# Reading an antibody interface with acylphosphatase, one mutation at a time

The starting design is an antibody Fv, a pair of heavy and light variable domains, set against the loops and adjoining helical surface of an acylphosphatase from Alphaproteobacteria. All structures and binding changes here come from a computational model that judges predicted interfaces, and none is measured.

Target sequence: MIKKTSIKIVHIFITGRVQGVSYRWWFQKEAEKKKIIGWVRNRTSNRVEAEIAGDESNINEMIKNCKSGPLLAEVENVVINSVDQLTQVNKNIKGIKILETI

Starting design: VH: EVQLVQSGAEVKKPGESLKISCKGSGYSITEDVIGWVRQMPGKGLEWMGYILPKLSDARYSEKFKVQVTISADKSISTAYLQWSSLKASDTAMYYCARLEDGPSGSYELDVWGQGTLVTVSS VL: DIVMTQTPLSLSVTPGQPASISCRSSQSLVDSNGDTYLHWYLQKPGQSPQLLIYEVSNRFSGVPDRFSGSGSGTDFTLKISRVEAEDVGVYYCMQSMYKPATFGQGTKVEIK

Predicted structure:
């Protein structure tokens, strides 16, 4: 029996002291090393928002690492807003895009 | 051109208060971290602490926690270092410096102010 | 606090000759992603410090290519391939991985 690879998609908010401390660029580097794709942005409500997709084990590790973040960050919470699973992803999406603050 | 411009030299007596400034020129400091570094006469560099002006969130190394106050006024792109009661031992050069919220993510100090000499003597 | 130890503390160099400055940290400066938080600054006489090298080996904008950085983990080196008169000053290493950030003691470079 061949194990089926599962793509996990999560939409998350990261709260605390997470803006102004290079969190988005840390997020981009961290996720890309794990073959995770998606986007990250600042929200005007002093949060970081992201939607990311990748192998389930890599997504779980990414969420764990988001609780620490880069050195000057002080993460209060990582809130998982939604979770989904797919059998494949759009191959035209590459890396992590840093979107404009909204 | 991105610069940090500090207020001028100060000569003070023990017990006096003082507030020195660090103003962003050619950019606004609100999205970055501004750190403060002390250099005592003939000595090396000492990290004092920093402020994230966006949140008015100041943090201090333990040595300086009760000795100074770090603050900022976002509306005029200015950070401050303040003493309520100066001591002779506060005589030093004080620098502000920027940690950019940016791609390196390694918190190097890429822009430095010119320094403010504070002399405290009887 | 993380201790940053520079050697030598003073260096007298004939113009045009190479110089080498060592910096050792009391703990590894490499994070789980392999990024290393070690930076070099130069304070020329009468001036504020200026960034030379960030993340071990990346030359900051406008820094001459005679400056290079190397090292890993806890041991780092700044090299000047041919020392010039304007290179006089005090060189500091700095770690930005652990709170609080800390500097080495400085290495004074002079011309013989």
């Amino acid at each position: 029996m061949i194990k089926k690879t599962s793509i996990k998609i999560v939409h998350i908010f990261i709260t605390g002291r997470v803006q102004g401390v290079s969190y988005r660029w840390w997020f981009q580097k961290e996720a890309e090393k794990k073959k995770i794709i998606g986007w990250v942005r600042n929200r005007t409500s002093n949060r970081v928002e992201a939607e990311i997709a990748g192998d389930e084990s890599n997504i779980n590790e990414m969420i764990k690492n988001c609780k620490s973040g880069p050195l000057l960050a002080e993460v209060e919470n990582v809130v998982i807003n939604s979770v989904d699973q797919l059998t494949q992803v759009n191959k035209n999406i590459k890396g992590i895009k840093i979107l404009e603050t909204i | 051109e991105v610069q940090l411009v500090q207020s001028g030299a100060e000569v003070k007596k023990p017990g006096e208060s003082l507030k020195i400034s660090c103003k962003g020129s050619g950019y606004s400091i609100t999205e970055d971290v501004i750190g403060w570094v002390r250099q005592m006469p003939g000595k090396g560099l000492e990290w004092m602490g920093y402020i994230l002006p966006k949140l008015s969130d100041a943090r201090y190394s333990e040595k300086f926690k009760v000795q100074v106050t770090i603050s900022a006024d976002k509306s005029i792109s200015t950070a401050y270092l303040q003493w309520s009661s100066l001591k002779a031992s506060d005589t030093a050069m004080y620098y502000c410096a920027r940690l950019e919220d940016g791609p390196s993510g390694s918190y190097e100090l890429d822009v430095w102010g010119q320094g403010t000499l504070v002399t405290v003597s009887s | 606090d993380i201790v940053m130890t520079q050697t030598p503390l003073s260096l007298s160099v004939t113009p045009g000759q190479p110089a080498s400055i060592s910096c050792r940290s009391s703990q590894s400066l490499v994070d789980s992603n392999g990024d290393t938080y070690l930076h070099w600054y130069l304070q020329k006489p009468g001036q504020s410090p200026q960034l030379l090298i960030y993340e071990v080996s990346n030359r900051f904008s406008g820094v001459p290519d005679r400056f290079s950085g190397s090292g890993s983990g806890t041991d780092f080196t700044l090299k000047i391939s041919r020392v010039e008169a304007e290179d006089v000053g005090v060189y500091y290493c700095m770690q930005s991985m652990y709170k609080p950030a800390t500097f080495g003691q400085g290495t004074k470079v002079e011309i013989k």

Numbering runs sequentially along each chain and follows no antibody scheme. Binder residues are labelled heavy or light.

In CDR-H2, heavy Tyr50, Leu52, Leu55, Asp57 and Arg59 gather around target Arg17. CDR-H3 follows the target from Gly20 into the helix carrying Arg24, Trp25 and Lys29, while heavy Tyr107 rests against target Val21, Leu71 and Leu72. The light chain reaches target Glu30 and Lys33 through CDR-L1, and target Leu71 and Glu74 through CDR-L3.

Each step makes one mutation in the reference, the best design so far, and is compared with it.

## Step 1: heavy p.Arg59Ser

Heavy Arg59 in CDR-H2 forms a salt bridge with target Glu74, but also lies against the similarly charged target Arg17. With serine here, the binder's predicted hold is looser, and the reference stays. The model finds no reliable pose. Losing the salt bridge probably outweighs any relief from charge repulsion.

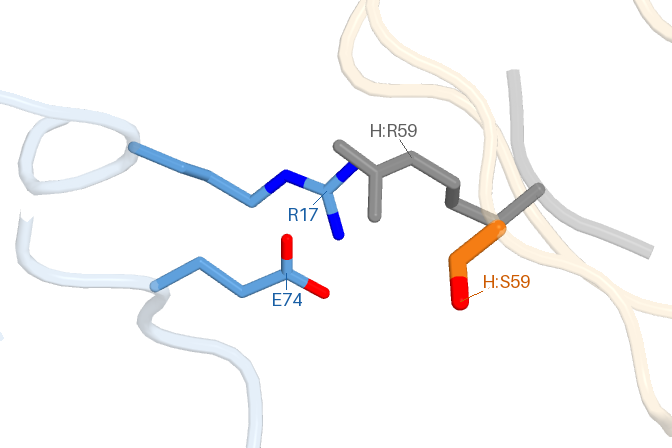
Heavy p.Arg59Ser beside target Arg17 and Glu74, with the old side chain gray, the new one orange and target residues blue. In every panel, a dashed line is a polar contact in that particular model; the text counts only contacts that most of the models share.

## Step 2: heavy p.Tyr50Arg

Heavy Tyr50 in CDR-H2 hydrogen-bonds to target Arg17 and touches both it and target Leu72. The arginine variant's predicted affinity decreases, so it is set aside. Its placement is uncertain, but another positive charge beside target Arg17 is plausibly unfavorable.

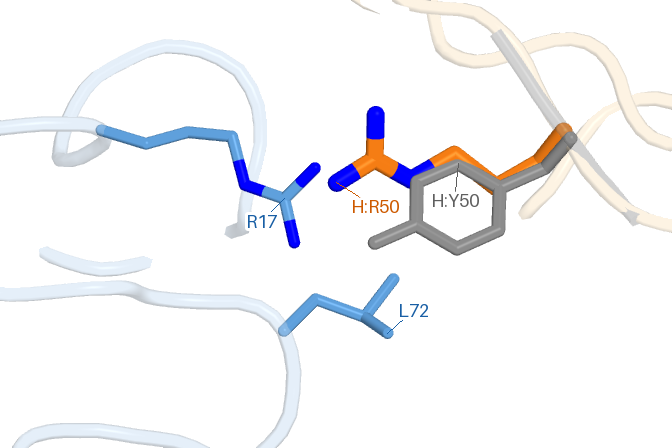
Heavy p.Tyr50Arg laid onto the earlier design's pose, with target Arg17 and Leu72.

## Step 3: heavy p.Gly105Leu

Heavy Gly105 in CDR-H3 only grazes target Ser22 and Lys29. The leucine variant shows a large computed gain in affinity and becomes the reference.

The leucine lies against target Trp25 and Trp26, and covering these aromatic surfaces likely explains the gain. Elsewhere, heavy Leu55 reaches target Asn46, and light Asp35 forms a salt bridge with target Lys29. Heavy Tyr50 leaves target Leu72, and backbone hydrogen bonds disappear between heavy Ser104 and target Lys29 and between light Asn33 and target Lys33.

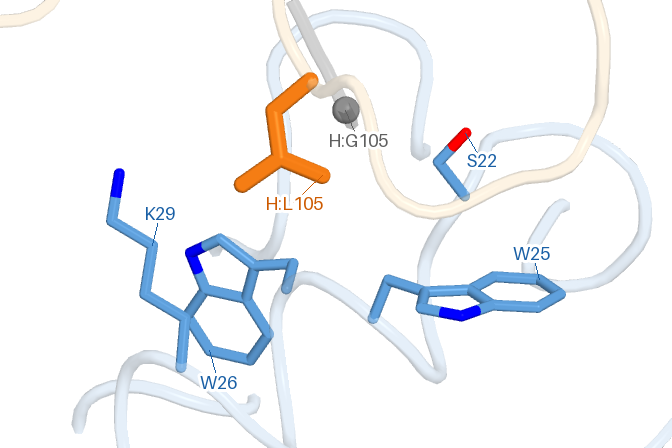
Heavy p.Gly105Leu with target Ser22, Trp25, Trp26 and Lys29.

## Step 4: heavy p.Leu55Ile

Heavy Leu55 in CDR-H2 touches target Arg17 and Asn46. In the isoleucine variant, predicted recognition of the target is better, and this mutation joins heavy Leu105 in the reference. Isoleucine keeps only the contact with target Arg17, so the contacts do not explain the improvement. Branching nearer the backbone may suit the loop.

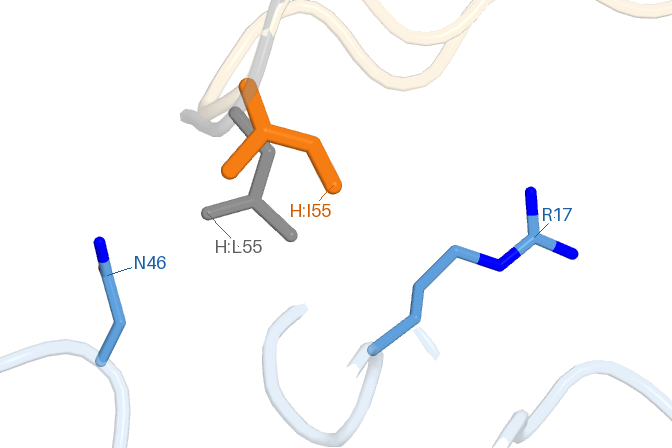
Heavy p.Leu55Ile with target Arg17 and Asn46.

## Step 5: heavy p.Asp57Trp

Heavy Asp57 in CDR-H2 makes a salt bridge with target Arg17. With tryptophan, the modelled hold is far looser, and the reference keeps aspartate. No dependable pose emerges. The likely trouble is a bulky, neutral ring replacing a compact partner for the arginine's charge.

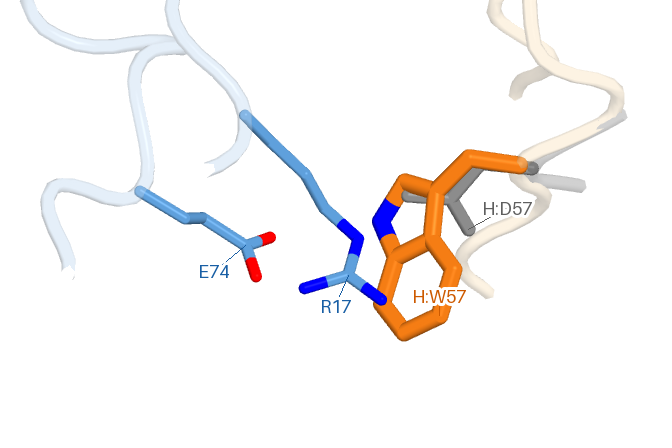
Heavy p.Asp57Trp with target Arg17 and Glu74.

## Step 6: heavy p.Arg59Gln

Heavy Arg59 still pairs with target Glu74 and sits near target Arg17. The glutamine variant's predicted affinity decreases sharply, leaving the reference unchanged.

Glutamine only brushes target Arg17, the salt bridge is gone, and heavy Ile55 also loses touch with target Arg17. Together with the serine result, this suggests that polarity alone cannot replace a positive charge reaching target Glu74.

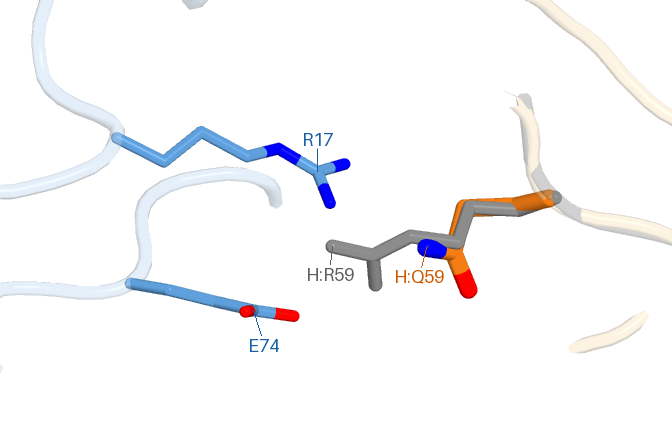
Heavy p.Arg59Gln with target Arg17 and Glu74.

## Step 7: heavy p.Gly102Arg

Heavy Gly102 in CDR-H3 hydrogen-bonds through its backbone to target Ser22. The arginine variant shows a large computed loss in affinity and is dropped. The model cannot place it with confidence. Glycine allows close approach and unusual backbone angles, either of which this loop may need.

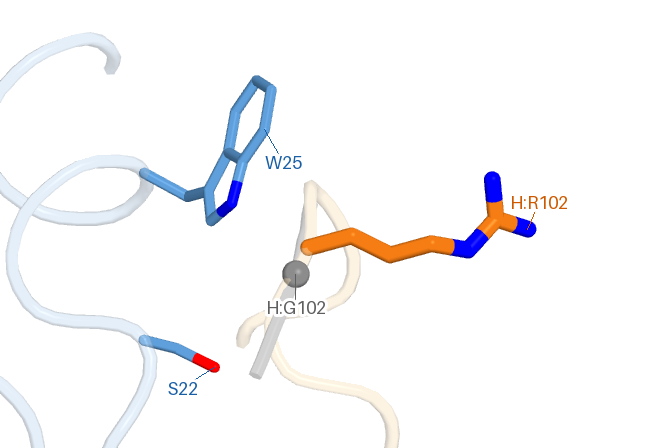
Heavy p.Gly102Arg with target Ser22 and Trp25.

## Step 8: heavy p.Leu105Gly

In the current reference, heavy Leu105 rests on target Trp25, Trp26 and Lys29. With glycine restored, predicted recognition is poorer, so leucine stays. Glycine makes only a glancing contact with target Ser22. This reversal supports the inference that covering the tryptophans matters.

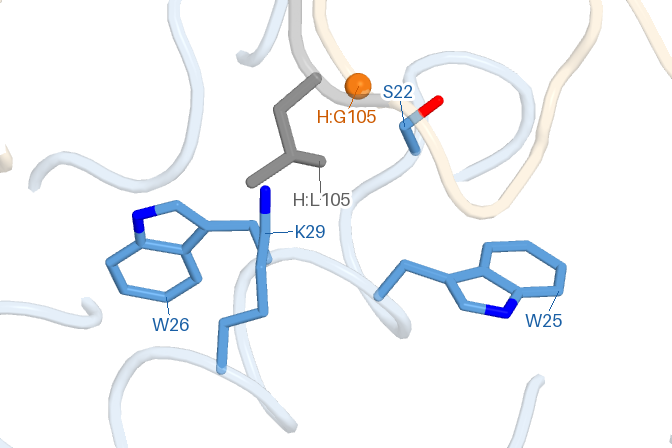
Heavy p.Leu105Gly with target Ser22, Trp25, Trp26 and Lys29.

## Step 9: heavy p.Asp57Phe

Heavy Asp57, the salt-bridge partner of target Arg17, now becomes phenylalanine. The expected hold is far looser, and the reference stands. As with tryptophan, the pose is unresolved. Both mutations remove a charge and add bulk, so these two possible causes cannot be separated.

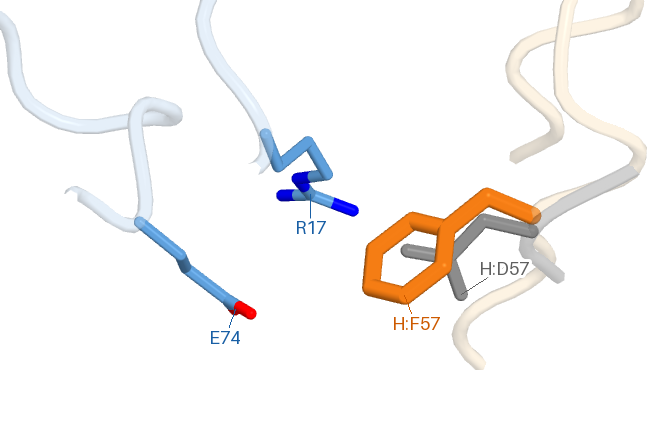
Heavy p.Asp57Phe laid onto the earlier design's pose, with target Arg17 and Glu74.

## Step 10: heavy p.Pro103Trp

Heavy Pro103 in CDR-H3 lies against target Trp25, and its backbone hydrogen-bonds to target Lys29. The tryptophan variant's predicted affinity falls steeply, so proline is retained. There is no trustworthy pose to inspect. Proline may brace the loop, and the much larger ring may not fit beside the helix.

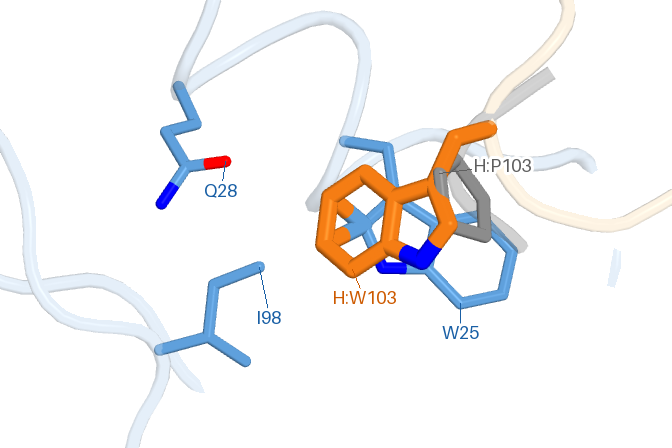
Heavy p.Pro103Trp with target Trp25, Gln28 and Ile98.

## Step 11: heavy p.Tyr50Ala

Heavy Tyr50 leans on target Arg17 and hydrogen-bonds to it. The alanine variant shows a computed loss in affinity and is not carried forward. Alanine makes no lasting target contact, and heavy Leu52 and Ile55 both lose contact with target Arg17. The tyrosine may therefore help position that arginine for its neighbors.

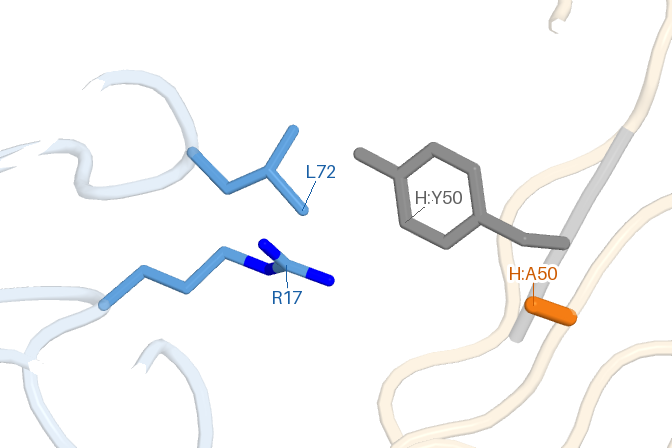
Heavy p.Tyr50Ala with target Arg17 and Leu72.

## Step 12: heavy p.Asp101Pro

Heavy Asp101 in CDR-H3 touches target Gly20, hydrogen-bonds to the backbone of target Ser22 and forms a salt bridge with target Arg24. In the proline variant, modelled recognition is far poorer, and the reference is kept. Its binding geometry is uncertain. Proline's side chain can make neither polar interaction, and its ring may also distort the loop.

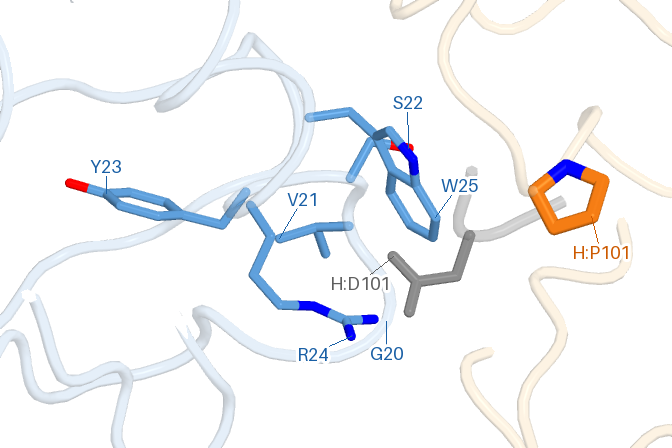
Heavy p.Asp101Pro with target Gly20, Val21, Ser22, Tyr23, Arg24 and Trp25.

## Step 13: light p.Pro100Leu

Light Pro100 in CDR-L3 has no consistent contact with the target. With leucine, the predicted hold is tighter, and this variant becomes the reference.

The leucine reaches target Leu72, a hydrophobic pairing that plausibly accounts for the gain. Some contacts lapse: heavy Leu52 leaves target Gly20, heavy Lys54 no longer lies against target Gln19 but keeps its hydrogen bond, and heavy Glu100 loses its backbone hydrogen bond to target Ser22.

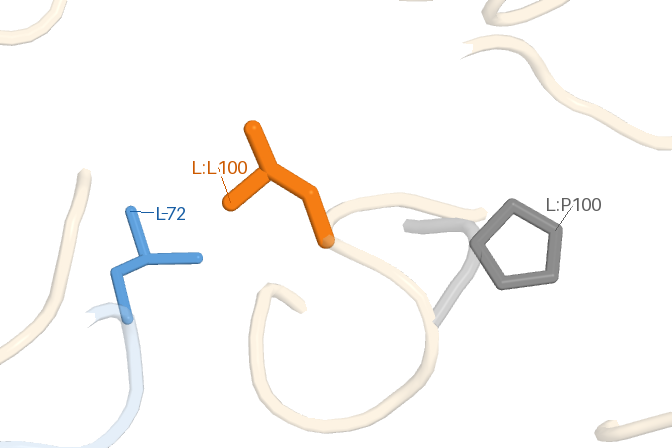
Light p.Pro100Leu with target Leu72, showing the old binder laid onto the new pose.

## Step 14: heavy p.Tyr50Gln

Heavy Tyr50 retains its hydrogen bond and close contact with target Arg17. The glutamine variant's predicted affinity decreases greatly, so tyrosine remains.

Glutamine scarcely reaches target Arg17, and heavy Leu52 and Ile55 part from that residue. Heavy Tyr107 also loses its hydrogen bond to the backbone of target Leu71. New contacts, from heavy Val33 to target Gly20 and from heavy Leu52 to target Gln19 and Gly20, apparently do not compensate. A polar group without the ring seems insufficient.

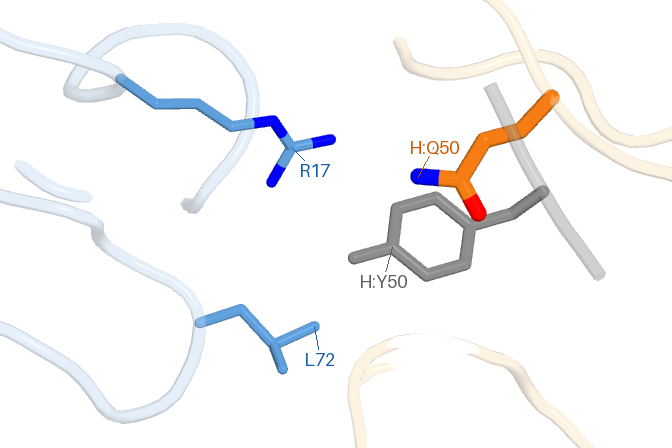
Heavy p.Tyr50Gln with target Arg17 and Leu72.

## Step 15: heavy p.Tyr50Ile

Here isoleucine replaces heavy Tyr50, which touches and hydrogen-bonds to target Arg17. The variant shows a large computed loss in affinity, and the reference is unchanged.

Isoleucine finds no stable target contact, heavy Ile55 separates from target Arg17, and light Leu100 separates from target Leu72. Taken together, the replacements at this position suggest that tyrosine's combination of reach, flat ring and hydroxyl is hard to imitate.

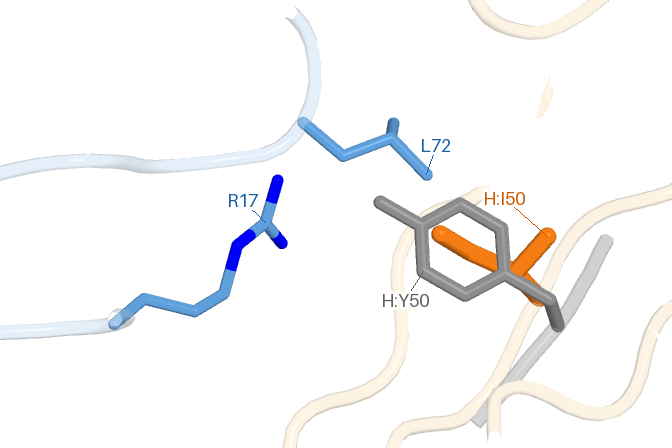
Heavy p.Tyr50Ile with target Arg17 and Leu72.

## The best design: heavy p.Leu55Ile, heavy p.Gly105Leu and light p.Pro100Leu

The reference from step 13 ranks highest. It is predicted to bind far better than the starting design, and its interface is modelled with confidence.

Final design: VH: EVQLVQSGAEVKKPGESLKISCKGSGYSITEDVIGWVRQMPGKGLEWMGYILPKISDARYSEKFKVQVTISADKSISTAYLQWSSLKASDTAMYYCARLEDGPSLSYELDVWGQGTLVTVSS VL: DIVMTQTPLSLSVTPGQPASISCRSSQSLVDSNGDTYLHWYLQKPGQSPQLLIYEVSNRFSGVPDRFSGSGSGTDFTLKISRVEAEDVGVYYCMQSMYKLATFGQGTKVEIK

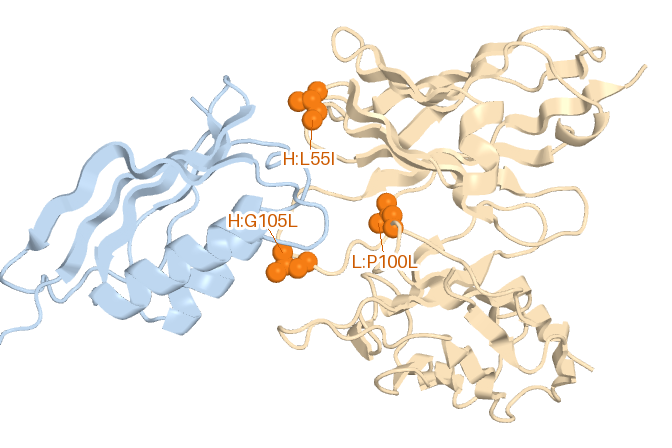
The whole final complex, with the target pale blue, the binder pale orange and the side chains that differ from the start as orange spheres.

## What this target wants from a binder

Around target Arg17, the predictions favor tyrosine at heavy 50, a small acidic side chain at heavy 57, and isoleucine over leucine at heavy 55. They also favor arginine at heavy 59, paired with target Glu74, despite the like charge nearby.

Along target Gly20 to Trp26, they favor keeping heavy Asp101 for its polar contacts, and heavy Gly102 and Pro103, probably for loop shape. Hydrophobic side chains suit the target's nonpolar patches: leucine at heavy 105 against target Trp25 and Trp26, and leucine at light 100 against target Leu72. Heavy Tyr107, light Tyr37 and light Met97 also meet target Leu71, and light Asp35 pairs with target Lys29, although no step tests these positions.

The predictions argue against replacing heavy Tyr50, neutralizing heavy Arg59, putting aromatic rings at heavy 57, adding bulk at heavy 102 or 103, placing proline at heavy 101, or leaving heavy 105 without a side chain.